# Fitting an antibody Fv to a clostridial nucleotidyltransferase domain

A surface that mixes charged and hydrophobic side chains poses an awkward problem: a binder must cover the greasy parts while compensating the polar groups it strips of water. Here that surface belonged to a nucleotidyltransferase domain-containing protein from Clostridia. All structures and shifts in binding were computed predictions, and none was checked by experiment.

Target sequence: MRKRYSLIKKKRSVILNKIKDLLAAKKEISFVYVHGSFIDGETFSDIDIAVYLSPMPAGTDSIYYEFALESAIEEQTGYPVDVRIINKAPLSFKFSVLRSGKCILEKDEDLRVAFQERTTSMYYDFAPFREQYLKEVLKL

Starting Fv: VH: QVQLQESGPGLVKPSETLSLTCAVSGYSISDYRYLGWIRQPPGKGLEWIGSINRREITAYNPSLKSRVTISVDTSKNQFSLKLSSVTAADTAVYYCAGAGFGSYALSNWGQGTLVTVSS VL: QSVLTQPPSVSAAPGQKVTISCSGSSSNVGGMLVSWYQQLPGTAPKRLIYDNSKRSSGIPDRFSGSKSGTSATLGITGLQTGDEADYYCGTHKGKISVVFGGGTKLEIK

Folding the sequences together gives this model.
């Protein structure tokens, strides 16, 4: 059975503010969503964080960047953390984060709104086509 | 005290499936960032086989990928390895390991179990 | 062959110092965190160093790790006969994909 945590809403807000303050100091982070069961569940197993970078740091390996953020946030919060750079994440993941996640940091509103509009538009344009294609491919 | 212990048949016939279980005590398997299987042929170096994380997402060594399955049973605090279609080249000591809180580097290792593939 | 290159063996006398190198590329050693493992004869690997230079709990400070460019180094001072072992460096190719060096046998003469 995966370890689960139970925290009241007030304590979750304290943790979100710690995450916000830590990430706000990173110049390349433009906006941040927290998603998953930490936001919408009675219990959670980790804290899922999506970050949008602008500009993308030159020569930075995205896996190393995600490792460093996870370690720093885990040290501050004491909970398991999963960080993902959302800039080039799969479309279905981007949409899931926007639909059910909470934006906790926004340095550039126009950039976040543009990301949301583009992601939502692309998702609805492809959703019925993708479902039809998968049904036809599964027959193959 | 945290302990990982491999178990399974020490002798497997060619073309059959090697099946191992890693039992974890003193620590919840769900608290590892990921769990992995590593093997070491006699007199040779360490070879990563594959890993599984808390969300059951897997990664496998490309040279073994088509033959490897790693799974988790959180109710038993165990995870397992299946390696299909074995040959003598799969003879090795097999280790399970986990990466704990604070780093992605593997921190806890089992004692290892020798698996011999012989006709 | 291993993506991470280590010397096959090194040797030194008790009380001396030795270094073990781990050479890779900008995409693994240069861009990733390096770990070091000790494997005493007939035993499982034990993590010595993680995140380039941090010692695991219970590891004496005569073991040290560093990284420069695409090369990582394990340093061992005050060598003891009990340090005779195989030493492996490790990195990640992805969050849960692991890469090991070929290993270095340390002989104490």

HC and LC mark the binder's heavy and light chains, each numbered sequentially; residues without a chain label are the target's.

## The loops around HC position 55

Round 1 made the replacements HC R55K, HC G102Y and LC S27D. The starting design had no reliable pose, so the old residues had no assignable contacts. The changes were predicted to leave the binder holding the target less tightly. The variant could not be placed either, leaving the cause unclear.

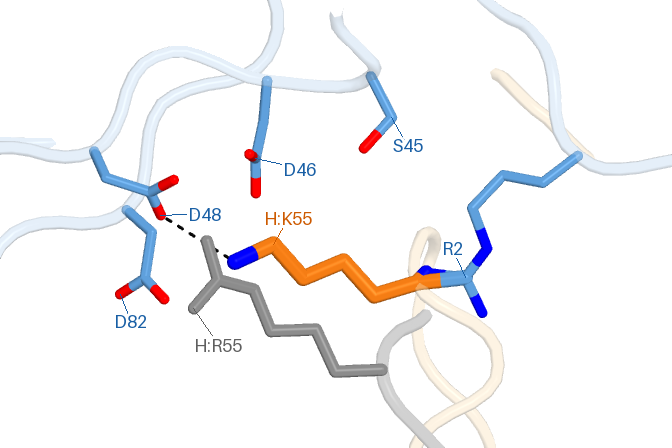
HC R55K, with the old side chain gray, the new one orange, and target Arg2, Asp46, Asp48 and Asp82 blue. Each close-up shows one of several predicted models, with close polar atoms joined by dashes; the text goes by what most predictions agree on, which may be fewer bonds.

Round 2 tried HC D31E, HC R55P, LC G31L and LC M32E on the same unplaced start. Due to these replacements, the predicted interaction was undermined. Again, no dependable pose emerged to explain why.

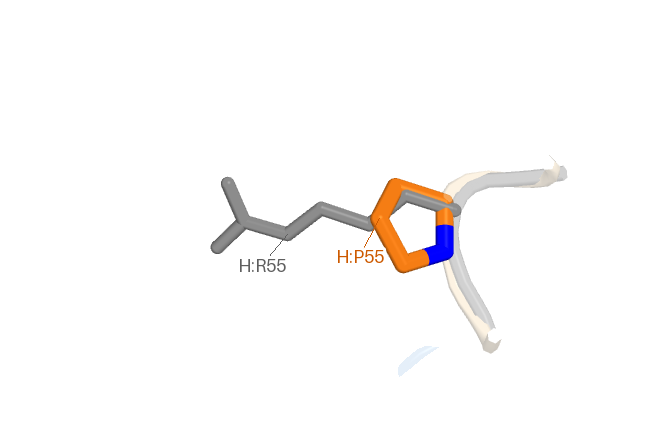
HC R55P, with the old binder laid onto the new pose and no target residue near enough to draw.

Round 3 introduced HC R54Y, HC R55K, LC K93E and LC K95R, also into the start. The set was expected to improve binding and became the current lead.

A definite interface now appeared. In CDR-H2, HC Tyr54 hydrogen-bonded to Asp46 and lay against it and Pro80, while HC Lys55 formed salt bridges with Asp46, Asp48 and Asp82. In CDR-L3, LC Arg95 paired with Glu66 and Glu70, hydrogen-bonded to the Val83 backbone, and leaned on Ile63, Phe67 and the like-charged Arg84. LC Glu93 found no lasting partner. Matching cations to both acidic clusters likely helped, although HC Lys55 had not sufficed among the replacements of round 1.

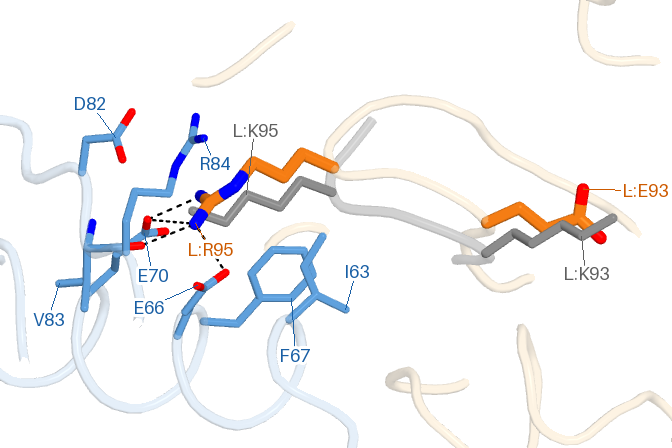
LC K95R and K93E, with target Glu66, Phe67, Glu70, Val83 and Arg84.

## CDR-L3 and the heavy-chain aromatics

Round 4 combined HC Y54V with LC R95W, changing the ring against Asp46 and Pro80 and the cation beside Glu66 and Glu70. The prediction was a large regression from the current lead, and the pose became uncertain. Valine lacks a hydroxyl and tryptophan a charge, so either loss could have been responsible.

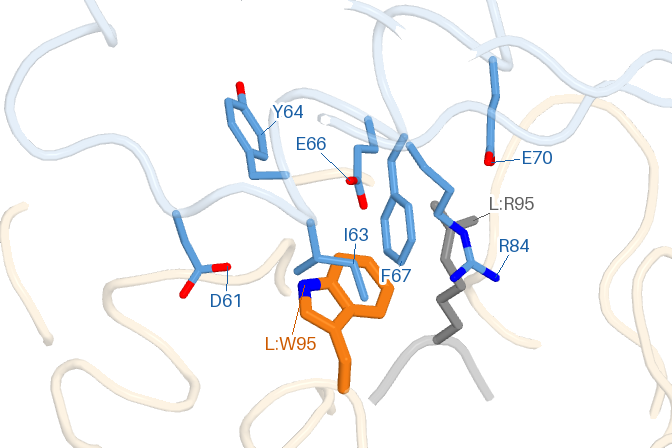
LC R95W laid onto the earlier pose, with target Ile63, Glu66, Phe67, Glu70 and Arg84.

Round 5 altered CDR-H3 with HC G102P, S103A and Y104F. The glycine backbone had hydrogen-bonded to Ser71, which the serine grazed, and the tyrosine had rested on Phe67 and hydrogen-bonded to Glu70. The variant was predicted to bind less tightly than the current lead.

HC Pro102 met Glu75, HC Ala103 made no stable contact, and HC Phe104 kept only Phe67; LC Arg95 also stopped packing against Arg84. Removing the backbone NH and the phenolic hydroxyl plausibly cost useful hydrogen bonds to the target helix.

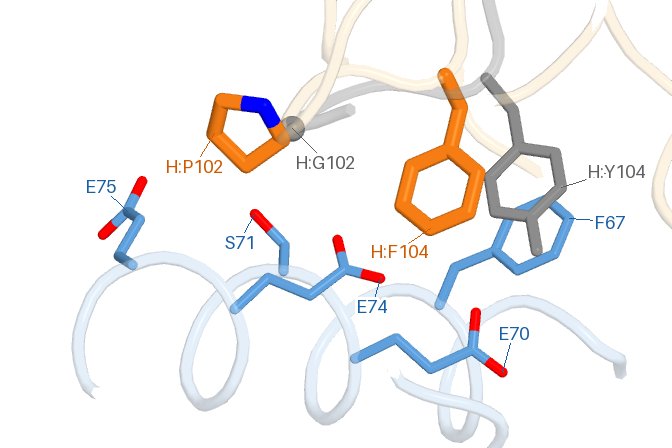
HC Y104F and G102P, with target Phe67, Glu70, Ser71 and Glu75.

Round 6 brought HC S30T, HC F101N and LC R95N. The serine had touched Lys3, the phenylalanine Glu74 and Pro80, and the arginine chiefly Glu66 and Glu70. With these changes, the modelled interaction was severely undermined and no trustworthy pose remained. Short, neutral asparagine seemed a poor substitute for either a broad ring or a long cation.

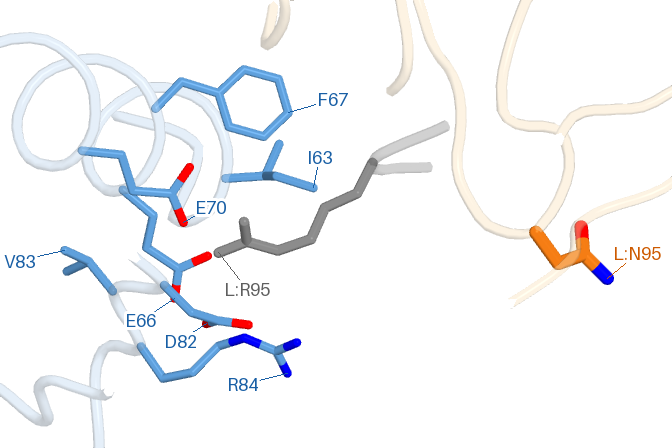
LC R95N laid onto the earlier pose, with target Glu66, Phe67, Glu70 and Val83.

Round 7 made LC V29S, H92N and V98L, at positions without persistent target contacts. These were expected to improve binding and were carried forward, joining those of round 3.

LC Asn92 packed against Phe67 and made a backbone hydrogen bond to Tyr64, while LC Met32 shifted from Ile63 to Tyr64. Better seating on these aromatics may explain the gain. LC Ser29 and LC Leu98 stayed out of steady contact but could have helped shape the loops.

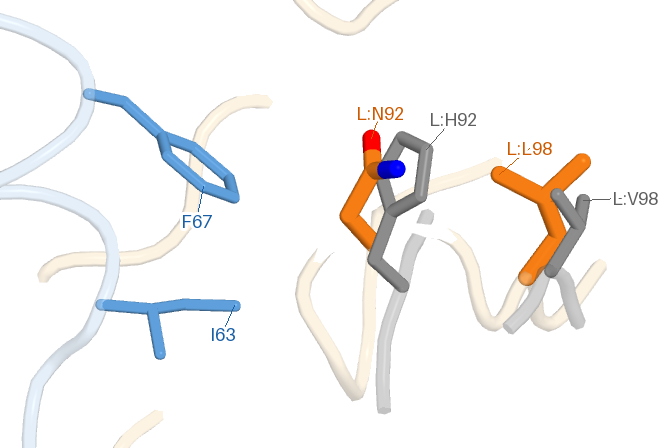
LC H92N and V98L, with target Ile63 and Phe67.

## The target helix and amino terminus

Round 8 tested HC E56Q, F101L, G102R and Y104S. The glutamate had hydrogen-bonded to the Met1 backbone, while the CDR-H3 residues had engaged Phe67, Glu70, Ser71, Glu74 and Pro80. Predicted binding fell far below that of the current lead. With no reliable pose, I could only suspect that shrinking both rings and enlarging the glycine spoiled the loop's fit.

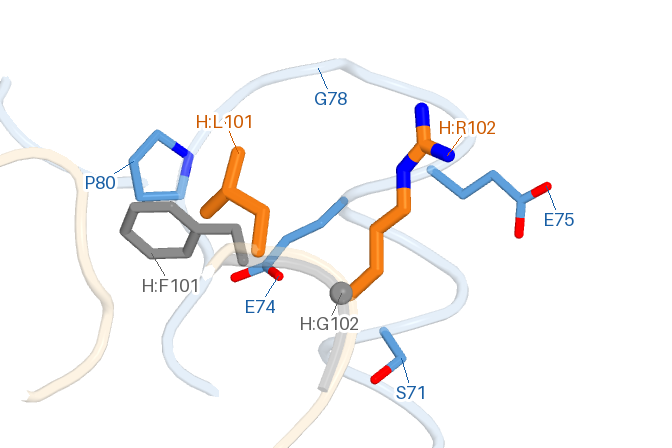
HC G102R and F101L, with target Ser71, Glu74, Glu75 and Pro80.

Round 9 paired LC M32Y, at a Tyr64 contact, with LC R95E, at the bridge to Glu66 and Glu70. This was predicted to leave the binder gripping far less tightly. The complex could no longer be placed with confidence; repulsion between the new carboxylate and those glutamates was the likeliest reason.

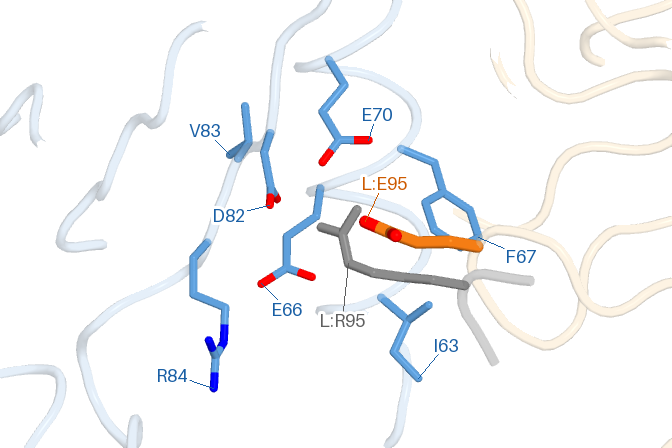
LC R95E, with target Glu66, Glu70, Asp82 and Arg84.

Round 10 made HC E56G, HC F101L, HC S107A and LC N28I. The glutamate had held Met1 and the phenylalanine Glu74 and Pro80; the serine had no regular partner, and the asparagine only brushed Asp61 and Tyr64. Owing to this set, the computed interaction was weakened.

HC Gly56 scarcely reached Met1, HC Leu101 kept Pro80 but lost Glu74, and neither HC Ala107 nor LC Ile28 engaged the target. The losses apparently outweighed new packing between LC Ser29 and Tyr64.

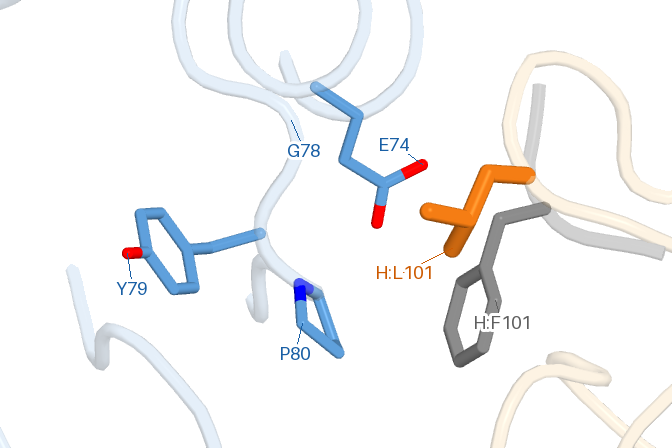
HC F101L, with target Glu74, Gly78, Tyr79 and Pro80.

Round 11 combined HC G102S, HC Y104R, LC T91S and LC N92L. The glycine had bonded to Ser71 and Glu74, the tyrosine had engaged Phe67 and Glu70, the threonine had skimmed Tyr64, and the asparagine had met Tyr64 and Phe67. The replacements were expected to leave binding about as it was, and were not kept.

HC Arg104 formed a salt bridge with Glu70, lay against Phe67 and hydrogen-bonded to its backbone. LC Leu92 retained Phe67, but neither new serine made steady contact. Elsewhere, HC Arg33 lost its bridge to Glu70, HC Phe101 its packing with Glu74, and LC Leu33 its packing with Phe67. Gains and losses may simply have cancelled.

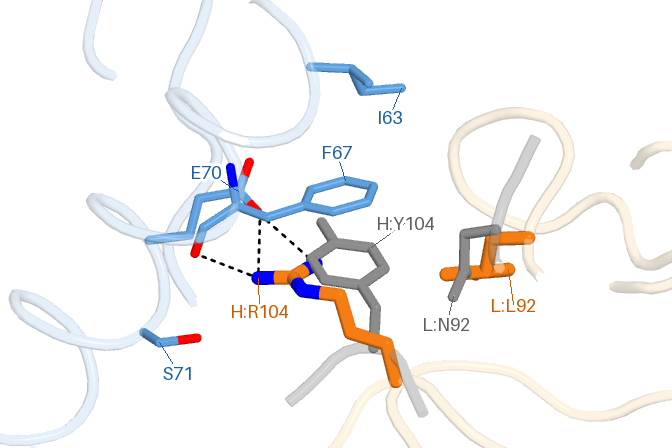
HC Y104R and LC N92L, with target Ile63, Phe67, Glu70 and Ser71.

## The flanks of the site

Round 12 introduced HC K55H, HC E56M, HC G102S and LC M32F. Their predecessors had, respectively, formed a salt bridge with Asp46, bonded to Met1, bonded to Ser71 and Glu74, and covered Tyr64. The computed result was a steep regression from the current lead.

HC His55 offered Asp46 only a hydrogen bond, HC Met56 merely rested on Met1, and HC Ser102 kept just the Ser71 bond. LC Phe32 still covered Tyr64. Placing mostly neutral histidine beside the aspartates was a plausible contributor, along with the lost hydrogen bonds.

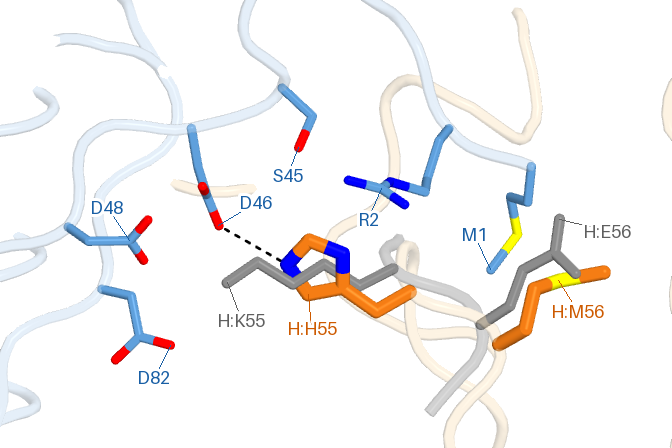
HC K55H and E56M, with target Met1, Asp46, Asp48 and Asp82.

Round 13 tried HC S30I, HC D31W, HC G102N and LC R95M. The serine had touched Lys3 and the aspartate had paired with its charge; the glycine and arginine had held the helix as before. Predicted binding was much looser, and the pose was unresolved. Methionine preserves much of arginine's reach without its charge, so forfeited salt bridges, there and at Lys3, offered one explanation.

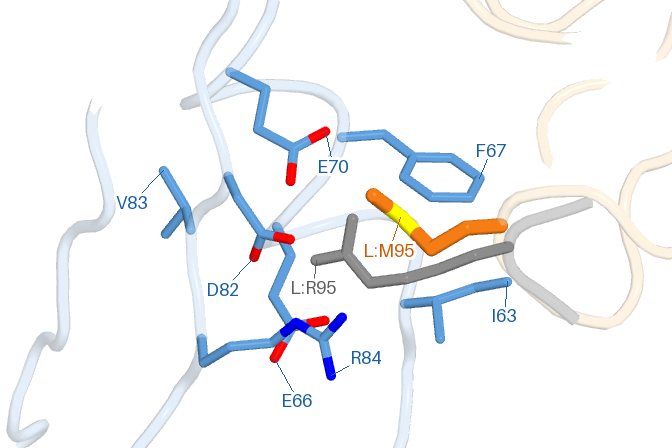
LC R95M laid onto the earlier pose, with target Glu66, Phe67, Glu70 and Arg84.

Round 14 made LC G31A and I96V. The glycine had only grazed Tyr64, and the isoleucine had no consistent contact. Due to this pair, the predicted interaction was reinforced, and both were kept.

LC Ala31 now packed against Tyr64, while LC Val96 remained uninvolved and LC Leu33 lost Phe67. The added methyl likely improved the fit against the ring, though it was not tested alone.

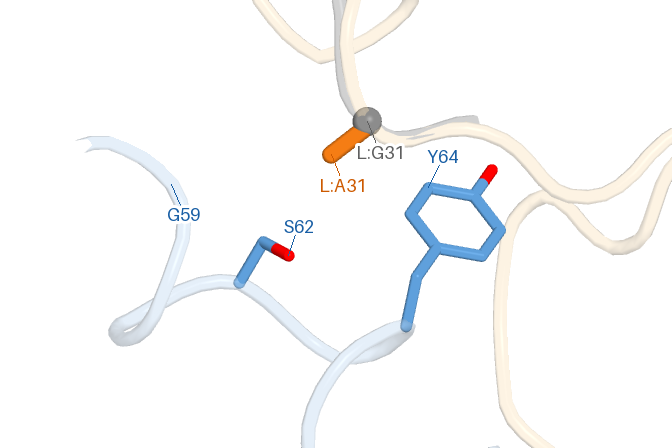
LC G31A, with target Gly59, Ser62 and Tyr64.

## The whole interface

The best design combined the replacements of rounds 3, 7 and 14. It had a confidently modelled interface and was predicted to bind far better than the start.

Final Fv: VH: QVQLQESGPGLVKPSETLSLTCAVSGYSISDYRYLGWIRQPPGKGLEWIGSINYKEITAYNPSLKSRVTISVDTSKNQFSLKLSSVTAADTAVYYCAGAGFGSYALSNWGQGTLVTVSS VL: QSVLTQPPSVSAAPGQKVTISCSGSSSNSGAMLVSWYQQLPGTAPKRLIYDNSKRSSGIPDRFSGSKSGTSATLGITGLQTGDEADYYCGTNEGRVSLVFGGGTKLEIK

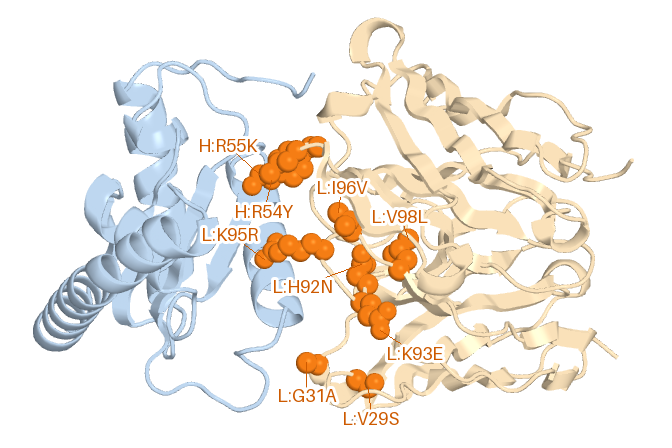
The final complex, with the target pale blue, the binder pale orange, and side chains that differ from the start as orange spheres.

The predictions favored long cations facing the acidic clusters: LC Arg95 at Glu66 and Glu70, HC Lys55 at Asp46, Asp48 and Asp82, and HC Arg33 at Glu70 and Glu74. Around them they favored aromatics, with HC Phe101 on Glu74 and Pro80, and HC Tyr54 and HC Tyr104 combining packing with hydrogen bonds. Arginine appeared tolerable at HC 104. LC Ala31, LC Met32, LC Leu33 and LC Asn92 covered the patch of Tyr64 and Phe67, while HC Asp31 and HC Glu56 supplied polar partners for Lys3 and the Met1 backbone.

Because replacements always came in groups, these individual preferences remained inferences. The clearest thing to avoid was removing LC Arg95, which always accompanied a large predicted loss. The predictions also argued against giving up the charge at HC 55, shrinking HC Phe101, or replacing HC Gly102, whose backbone lay against the helix.